# Designing a minibinder for a Thermoactinomycetaceae EVE domain protein

The starting design is a helical minibinder of 69 residues. It sits against an EVE domain-containing protein from Thermoactinomycetaceae, using mainly the end of its first helix and the loop that follows. Structures and binding outcomes here all come from computation, and none has been measured.

Target sequence: MNQAWIFQYNPRYGFDLMEYLKQYDPNDAETPTWSVNQHRKKIKKGDEVFFWKTQPDSGIYVIGRTLSDPFASHEPTRFGAIKCYVQFDYVLNKPILRKHLLTDPDFTHLSVLRNPKGTNFPVSPKEREILWEFFKHVGISSVF

Starting design: MKPLRDLTPEELAERFVDRMGRRNPQGYNAAEERRKYRALLASGKLTFEQLAEEYREYFGTADDNAASR

Computed backbone of the complex, before any changes:
């Protein structure tokens, strides 16, 4: 079974994922990359990714996957040279907010809540299972 | 789409920055990079040919002759 991860982004650096997705086509566009700054030996092709916005309304907004293992990129970007290709699959009809996860005892140990510094955070199998219950409850829409 | 040779320096910078941003959504600030390349081109610290060469290094030569592809 593939591992689940949270990949974090901060809109103050100029990236708006929801705006980006308006023109996104996983079959025809430049395949996007995401920095892998933590867990470089554990993140693998085909892993599940929950994309986490830091502010405002911090939380999970988009579900996707990795399309590659981590690799060294020579392209100059803000967050380091090790990246993986990603695919965006679904937008949550309502985000799963940090403020709601903070009060949920099932997420006491969720890495992004405990130590929010970084880009890539593990999600345990139990946390993943419960998050999918939340995703089903709020509903998801295909990004394309 | 115009081939690279038919672009103004500003159009080349715009295309370069747009493609880099699409490929690197999380780590590439297109607005800041656009301002940087405009300043470099205006000052002469970067020439059209230098930027076109950098474009080819990242994106290959397909756009050297692309008119409508």
């Amino acid at each position: 079974m593939n591992q689940a991860w949270i990949f974090q982004y901060n809109p103050r650096y100029g990236f708006d994922l929801m705006e980006y997705l308006k023109q996104y086509d996983p079959n025809d566009a430049e395949t996007p990359t995401w920095s892998v700054n933590q867990h470089r030996k554990k993140i693998k092709k085909g892993d599940e990714v929950f994309f986490w916005k830091t502010q405002p309304d911090s939380g999970i907004y988009v579900i996707g996957r990795t399309l590659s293992d981590p690799f060294a990129s020579h392209e100059p970007t803000r967050f380091g040279a090790i990246k993986c290709y990603v695919q965006f699959d679904y937008v949550l009809n309502k985000p799963i907010l940090r403020k709601h996860l903070l009060t949920d005892p099932d997420f006491t140990h969720l890495s992004v809540l405990r130590n929010p510094k970084g880009t890539n955070f593990p999600v345990s199998p139990k946390e993943r299972e419960i998050l999918w219950e939340f995703f089903k409850h709020v509903g998801i829409s295909s990004v394309f | 789409m115009k081939p690279l040779r038919d672009l103004t320096p500003e159009e080349l910078a715009e295309r370069f920055v747009d493609r880099m941003g699409r490929r690197n959504p999380q780590g590439y600030n297109a607005a800041e990079e656009r301002r940087k390349y405009r300043a470099l081109l205006a000052s002469g610290k970067l020439t059209f040919e230098q930027l076109a060469e950098e474009y080819r290094e990242y994106f290959g030569t397909a756009d050297d002759n692309a008119a409508s592809r």

Binder R19 and R23 pair with acidic target residues, the loop from P25 to N29 meets a partly aromatic surface, and helices 2 and 3 add contacts through E32 and Y58. Every substitution is in the binder, and each design is compared with its parent, the best design so far.

## The helices and the loop

What happens with E32Y and Y58W?

Prediction: The calculation disfavors the pair. In the parent, binder E32 forms a salt bridge with target R78, and Y58 rests against target H74, E75 and P76. Tyrosine gives up the charge and tryptophan needs more room. Either could matter, but the design has no reliable placement from which to judge.

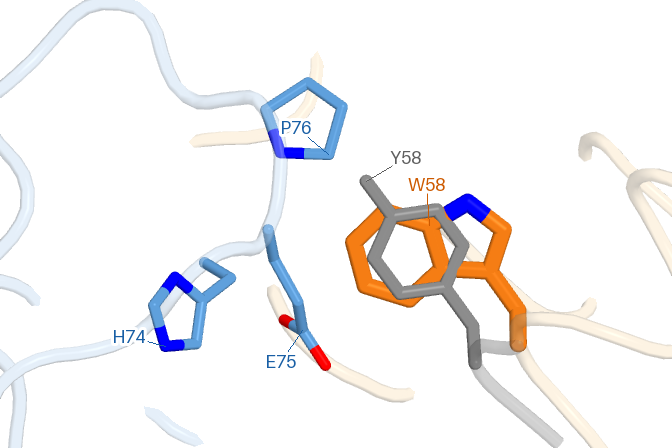
Y58W beside target H74, E75 and P76, with the old side chain gray, the new one orange and target residues blue. Here and below, any dashes link polar atoms that lie close in one sampled model; the text goes by what most predictions agree on, which may be fewer bonds.

How do R23L and N29A fare?

Prediction: Predicted binding is reduced, and the binder's position becomes uncertain. Binder R23 bridges target E30 and E75, while N29 hydrogen-bonds to the backbone of target Y13. Neither replacement has a polar side chain, which plausibly explains the decline.

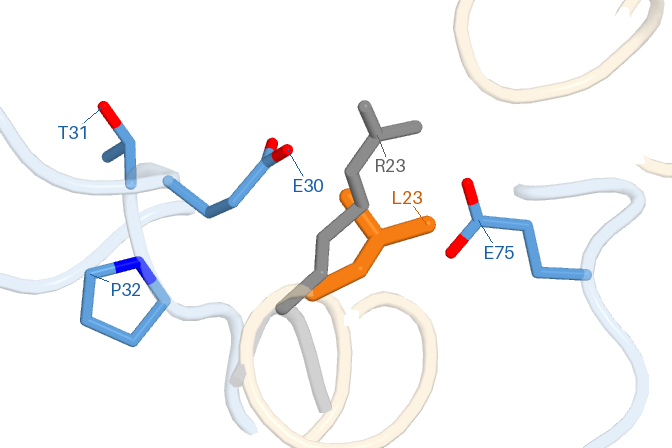
R23L overlaid on the parent's pose, near target E30, T31, P32 and E75.

What about P25Q, Y28R and F59Q?

Prediction: This design is disfavored by the calculation, with no clear pose. Binder P25 lies against target F15, Y20 and P32, where a long, polar glutamine may fit poorly. Y28 only grazes the target and F59 has no consistent contact, but replacing these aromatics could affect the binder's own fold.

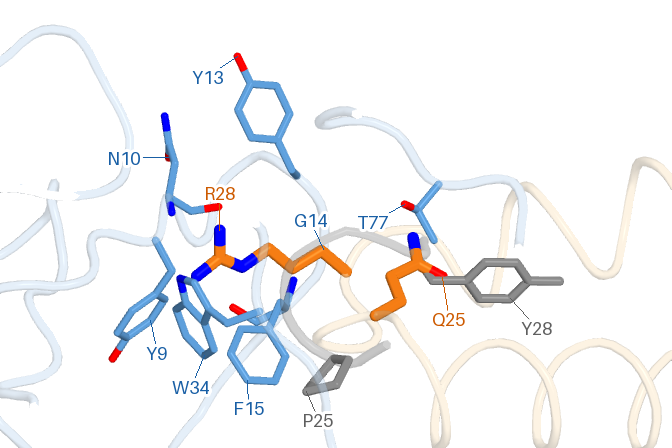
P25Q and Y28R overlaid on the parent's pose, near target Y13, F15, W34 and T77.

What do P25F, Q26M and N29F do to the loop?

Prediction: They reduce predicted binding, and no dependable pose emerges. Binder Q26 and N29 hydrogen-bond to target S35 and Y13, which their nonpolar replacements are ill equipped to do. Phenylalanine may also be too large for the space P25 fills.

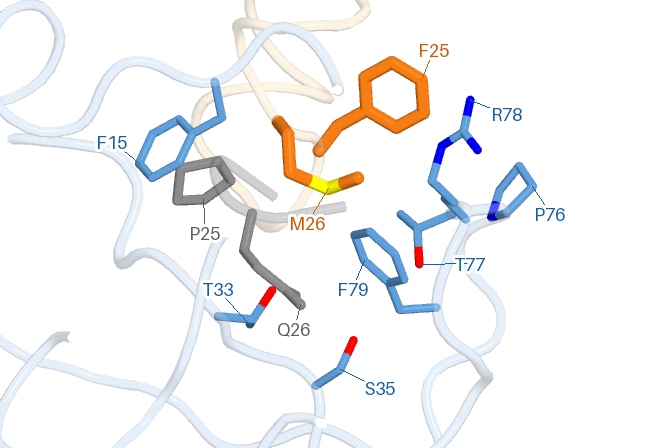
Q26M and P25F overlaid on the parent's pose, near target F15, T33, S35 and F79.

How does the loop respond to P25T and G27S?

Prediction: Predicted binding is improved, and this design becomes the parent. Binder T25 keeps contact with target F15 and P32, reaches W34 and hydrogen-bonds to the T33 backbone. Threonine seems suited to this spot, being compact yet able to donate a hydrogen bond. Binder S27 retains the backbone bond to target R78 and adds contact with T77.

Nearby, binder Q26 trades target F79 for Y9 and F15, R22 shifts its packing from target E30 to Y20, and N24 loses its bond to target T33.

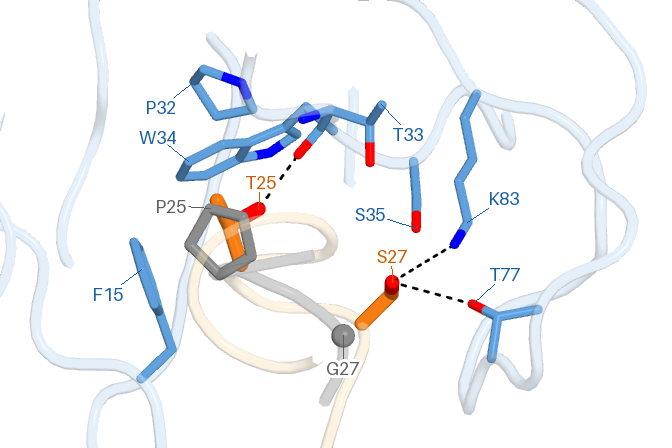
P25T and G27S among target F15, P32, T33, W34 and T77.

## Helix 3 and the contacts across from it

What follows from Y58R and F59Y?

Prediction: The calculation disfavors them. Binder R58 gains a salt bridge and Y59 a hydrogen bond, both with target E75. However, the Y58 ring no longer covers target E75 and P76, and binder Q26 loses its bond to the target S35 backbone. The new polar contacts apparently fail to make up for those losses.

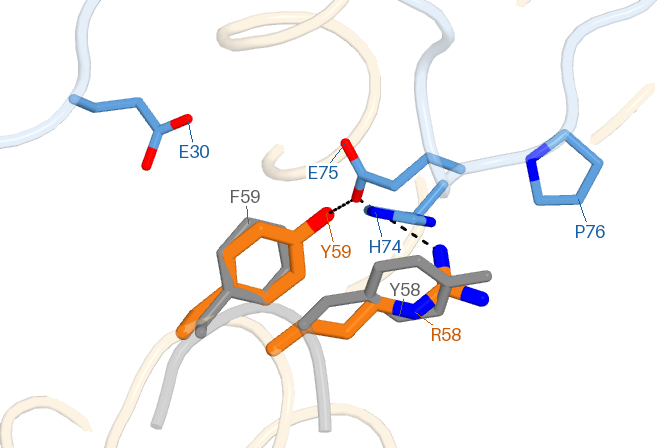
Y58R and F59Y near target E30, H74, E75 and P76.

What if S27G is combined with E57K?

Prediction: Predicted binding is essentially unchanged, so the parent stays. Binder G27 gives up contact with target T77 but keeps the backbone bond to R78. Position 57 has no regular contact with either side chain. This hints that P25T supplied more of the earlier gain, although E57K could be masking a cost.

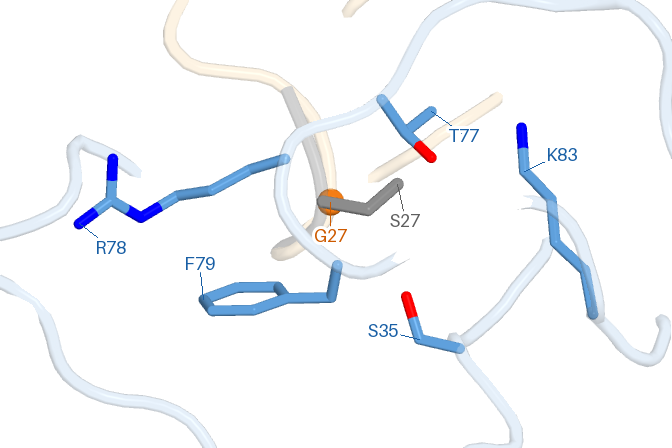
S27G near target T77, R78, F79 and K83.

How do R19Q, R22L and N29T turn out?

Prediction: Predicted binding is sharply reduced, with no trustworthy placement. In the parent, binder R19 pairs with target E30 and R22 with target D28, while N29 makes only glancing contact. Removing two positive charges opposite this acidic loop is a likely cause.

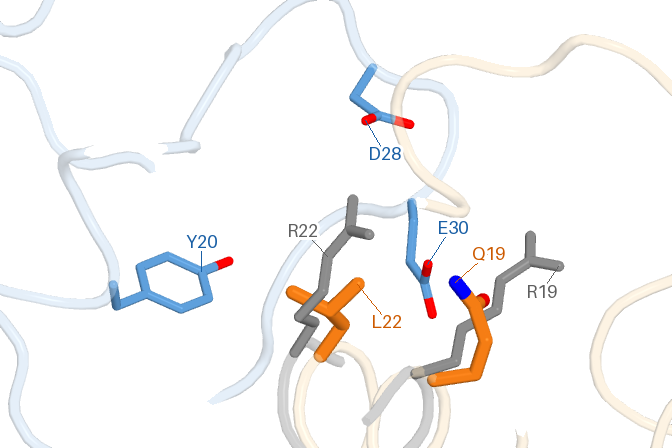
R22L and R19Q overlaid on the parent's pose, near target Y20, D28 and E30.

What comes of E54L and E57K?

Prediction: The calculation favors the pair, and both are carried forward. Neither helix 3 position steadily touches the target, before or after, and binder R22 even loses its packing against target Y20. The contacts do not explain the gain. Removing two negative charges might suit the target's acidic patch or stabilize the helix.

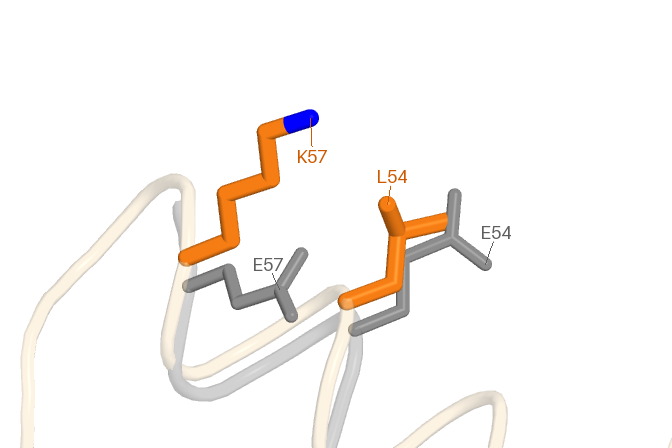
E54L and E57K, with no target residue close enough to be drawn.

## The loop and the end of helix 1

What is the effect of T25A, S27E and Y28W?

Prediction: They are strongly disfavored by the calculation, leaving the pose unresolved. Alanine lacks the hydroxyl and some of the bulk that binder T25 offers to target T33 and the neighboring rings. Binder S27, which in this parent hydrogen-bonds to target K83, lies close against R78. Glutamate may be too large there despite its complementary charge, and W28 adds further bulk.

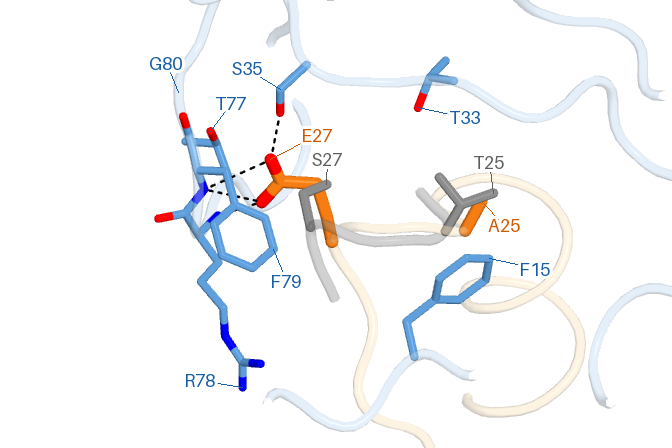
S27E and T25A near target F15, T33, T77 and R78.

How about Q26F with Y28N?

Prediction: Predicted binding drops steeply, and the binder finds no definite position. Binder Q26 nestles against target Y9, F15 and W34 while bonding to S35. Phenylalanine could offer packing but not the amide's hydrogen bonds. Y28 touches the target only lightly, though its replacement may also contribute.

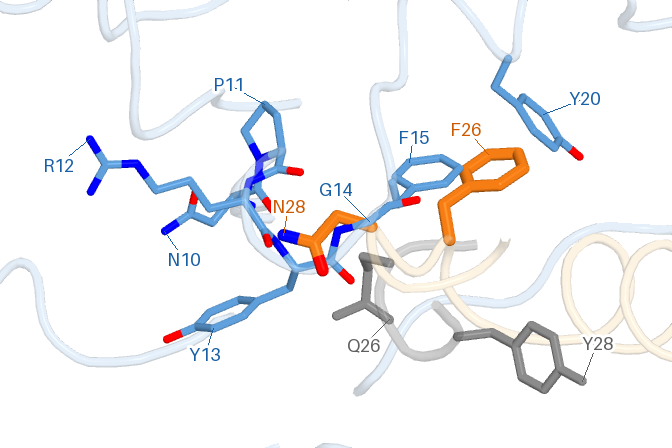
Q26F and Y28N overlaid on the parent's pose, near target Y13, G14, F15 and Y20.

Where do N24Y, S27L and Y28W lead?

Prediction: The calculation disfavors them heavily and gives no credible pose. Binder N24 hydrogen-bonds to target E75 and K83, and S27 also bonds to K83. All three replacements are larger, so crowding and disruption of this polar network are both plausible.

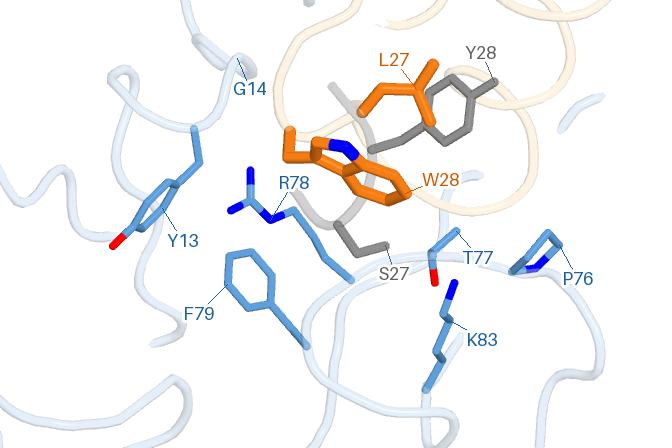
Y28W and S27L overlaid on the parent's pose, near target Y13, T77, R78 and K83.

What do G21A, R22K and Y55F bring?

Prediction: This combination improves predicted binding and becomes the parent. Binder K22 preserves the backbone hydrogen bond with target Y20 and the salt bridge with D28, and adds packing against E30. A21 merely brushes target Y20, as glycine did, but alanine generally stabilizes helices. F55, like the tyrosine before it, makes no lasting target contact. The gain cannot be assigned to any one substitution.

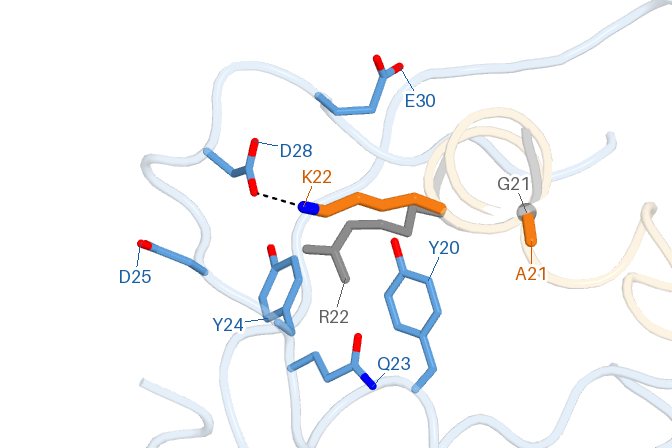
R22K and G21A near target Y20, D28 and E30.

What happens with K22R and S27R?

Prediction: Predicted binding is greatly reduced. Binder R22 makes the same contacts as lysine, but R27 loses the bonds to target R78 and K83 and only skims S35, F79 and G80. The binder shifts, breaking its R19 salt bridge to target E30, its Q26 bond to the target S35 backbone and its N29 packing on target Y13. S27R is the likelier cause, since it brings a long, positive side chain to an already positive site.

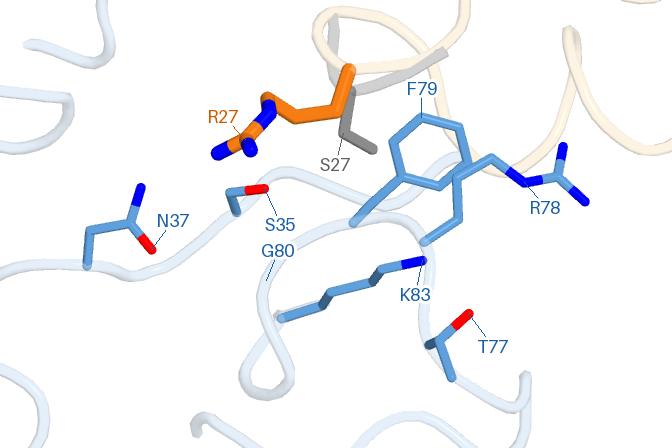
S27R near target S35, R78, F79, G80 and K83.

## The polar and aromatic contacts

How do Q26R, Y58M and F59W compare with the parent?

Prediction: The calculation strongly disfavors the trio, and its pose is uncertain. Arginine is longer than binder Q26 and brings a charge among the target's aromatic rings. Methionine removes the ring that binder Y58 lays on target E75 and P76, while tryptophan enlarges F59, which only grazes target E30. Their effects cannot be separated.

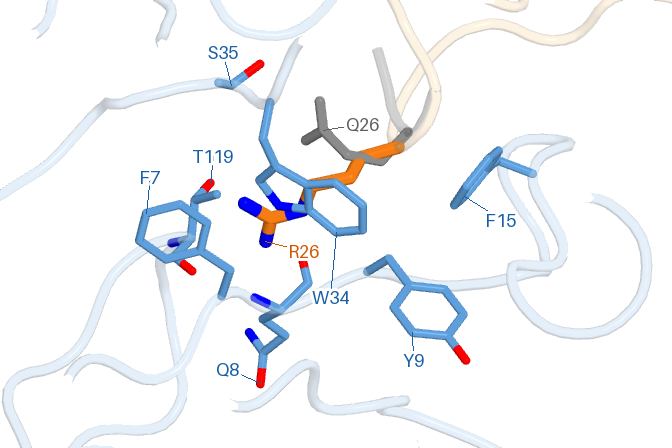
Q26R overlaid on the parent's pose, near target Y9, F15, W34 and S35.

What results from R23V and N29F?

Prediction: There is a large reduction in predicted binding, with no settled pose. Valine cannot reproduce the salt bridges from binder R23 to target E30 and E75. Phenylalanine cannot replace the bond from binder N29 to the target Y13 backbone. As with R23L and N29A, lost polar contacts are a reasonable explanation.

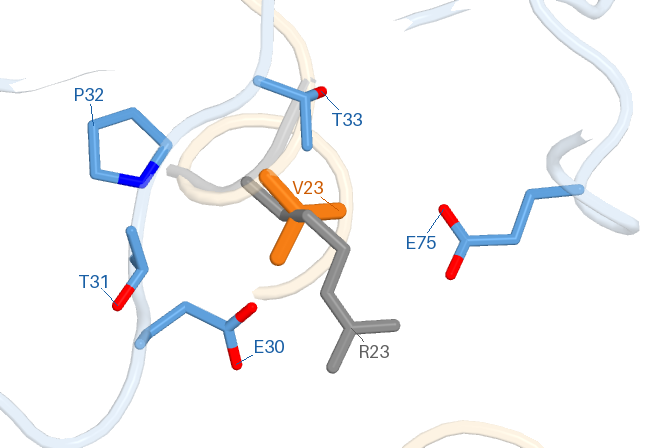
R23V overlaid on the parent's pose, near target E30, T33 and E75.

And T25F together with Y58K?

Prediction: These are heavily disfavored by the calculation, which cannot place the binder reliably. Phenylalanine removes the hydroxyl of binder T25 and may crowd target F15, Y20 and W34. Lysine could pair with target E75, but lacks the flat face that binder Y58 presents to P76.

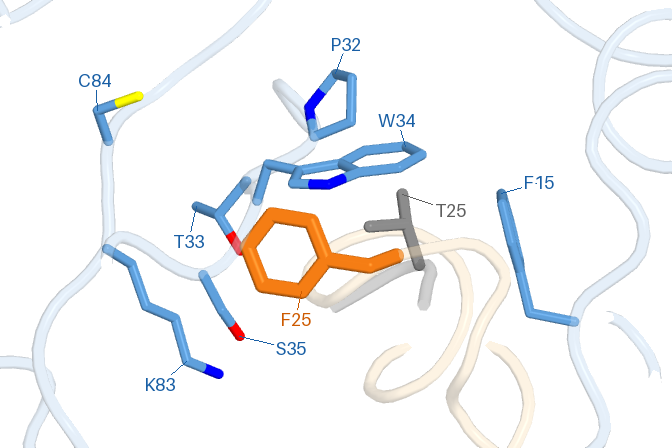
T25F overlaid on the parent's pose, near target F15, P32, T33 and W34.

What about R23Q and Q26N?

Prediction: Predicted binding is much reduced, and no firm pose is found. Both replacements are polar, but binder Q23 has no charge for target E30 and E75, and the shorter N26 may not reach target S35. Polarity alone appears insufficient at one or both positions.

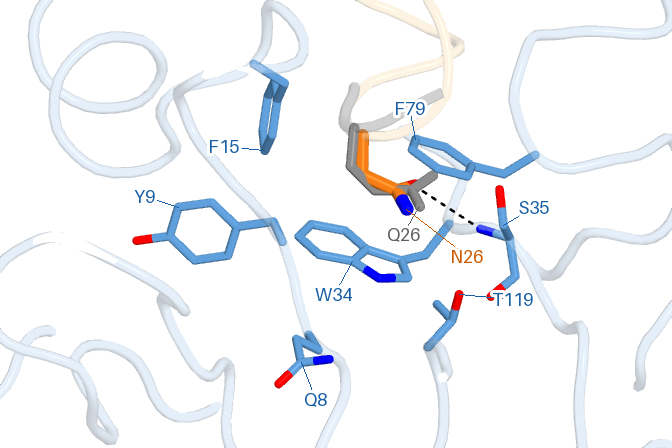
Q26N near target Y9, F15, W34 and S35.

## The interface as a whole

The best design carries G21A, R22K, P25T, G27S, E54L, Y55F and E57K. Its predicted binding is far better than that of the starting design, and its interface is modelled with confidence.

Final design: MKPLRDLTPEELAERFVDRMAKRNTQSYNAAEERRKYRALLASGKLTFEQLAELFRKYFGTADDNAASR

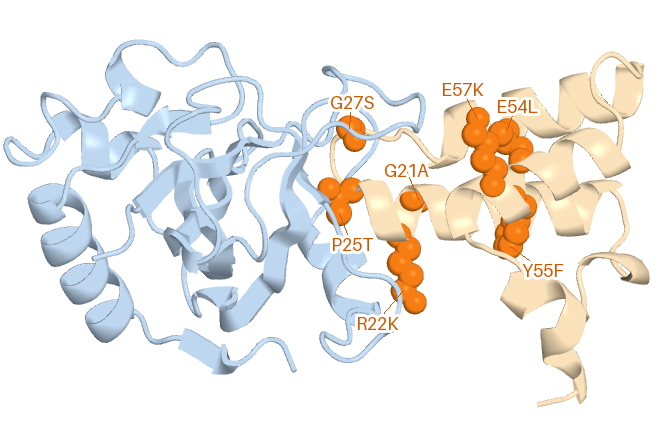
The final complex, with the target pale blue, the binder pale orange and side chains that differ from the start as orange spheres.

Substitutions were always tested in groups, so preferences at single positions are inferences. The predictions favor positive binder side chains facing target D28, E30 and E75: arginine at 19 and 23, and lysine or arginine at 22. They favor keeping binder N24 against target E75 and K83, E32 against target R78, and the Y58 ring over target P76.

In the binder's loop, they favor a compact threonine at 25 between the target's rings and its T33 backbone, and glutamine at 26 to reach target S35. Position 27 suits serine or glycine, preserving the backbone bond to target R78, and asparagine at 29 serves the target Y13 backbone. Changes away from the interface in helix 3 can also accompany predicted gains.

The predictions argue against bulky residues at binder positions 25 and 27, neutralizing the charges that face the acidic patch, and replacing the interface amides with hydrophobic side chains.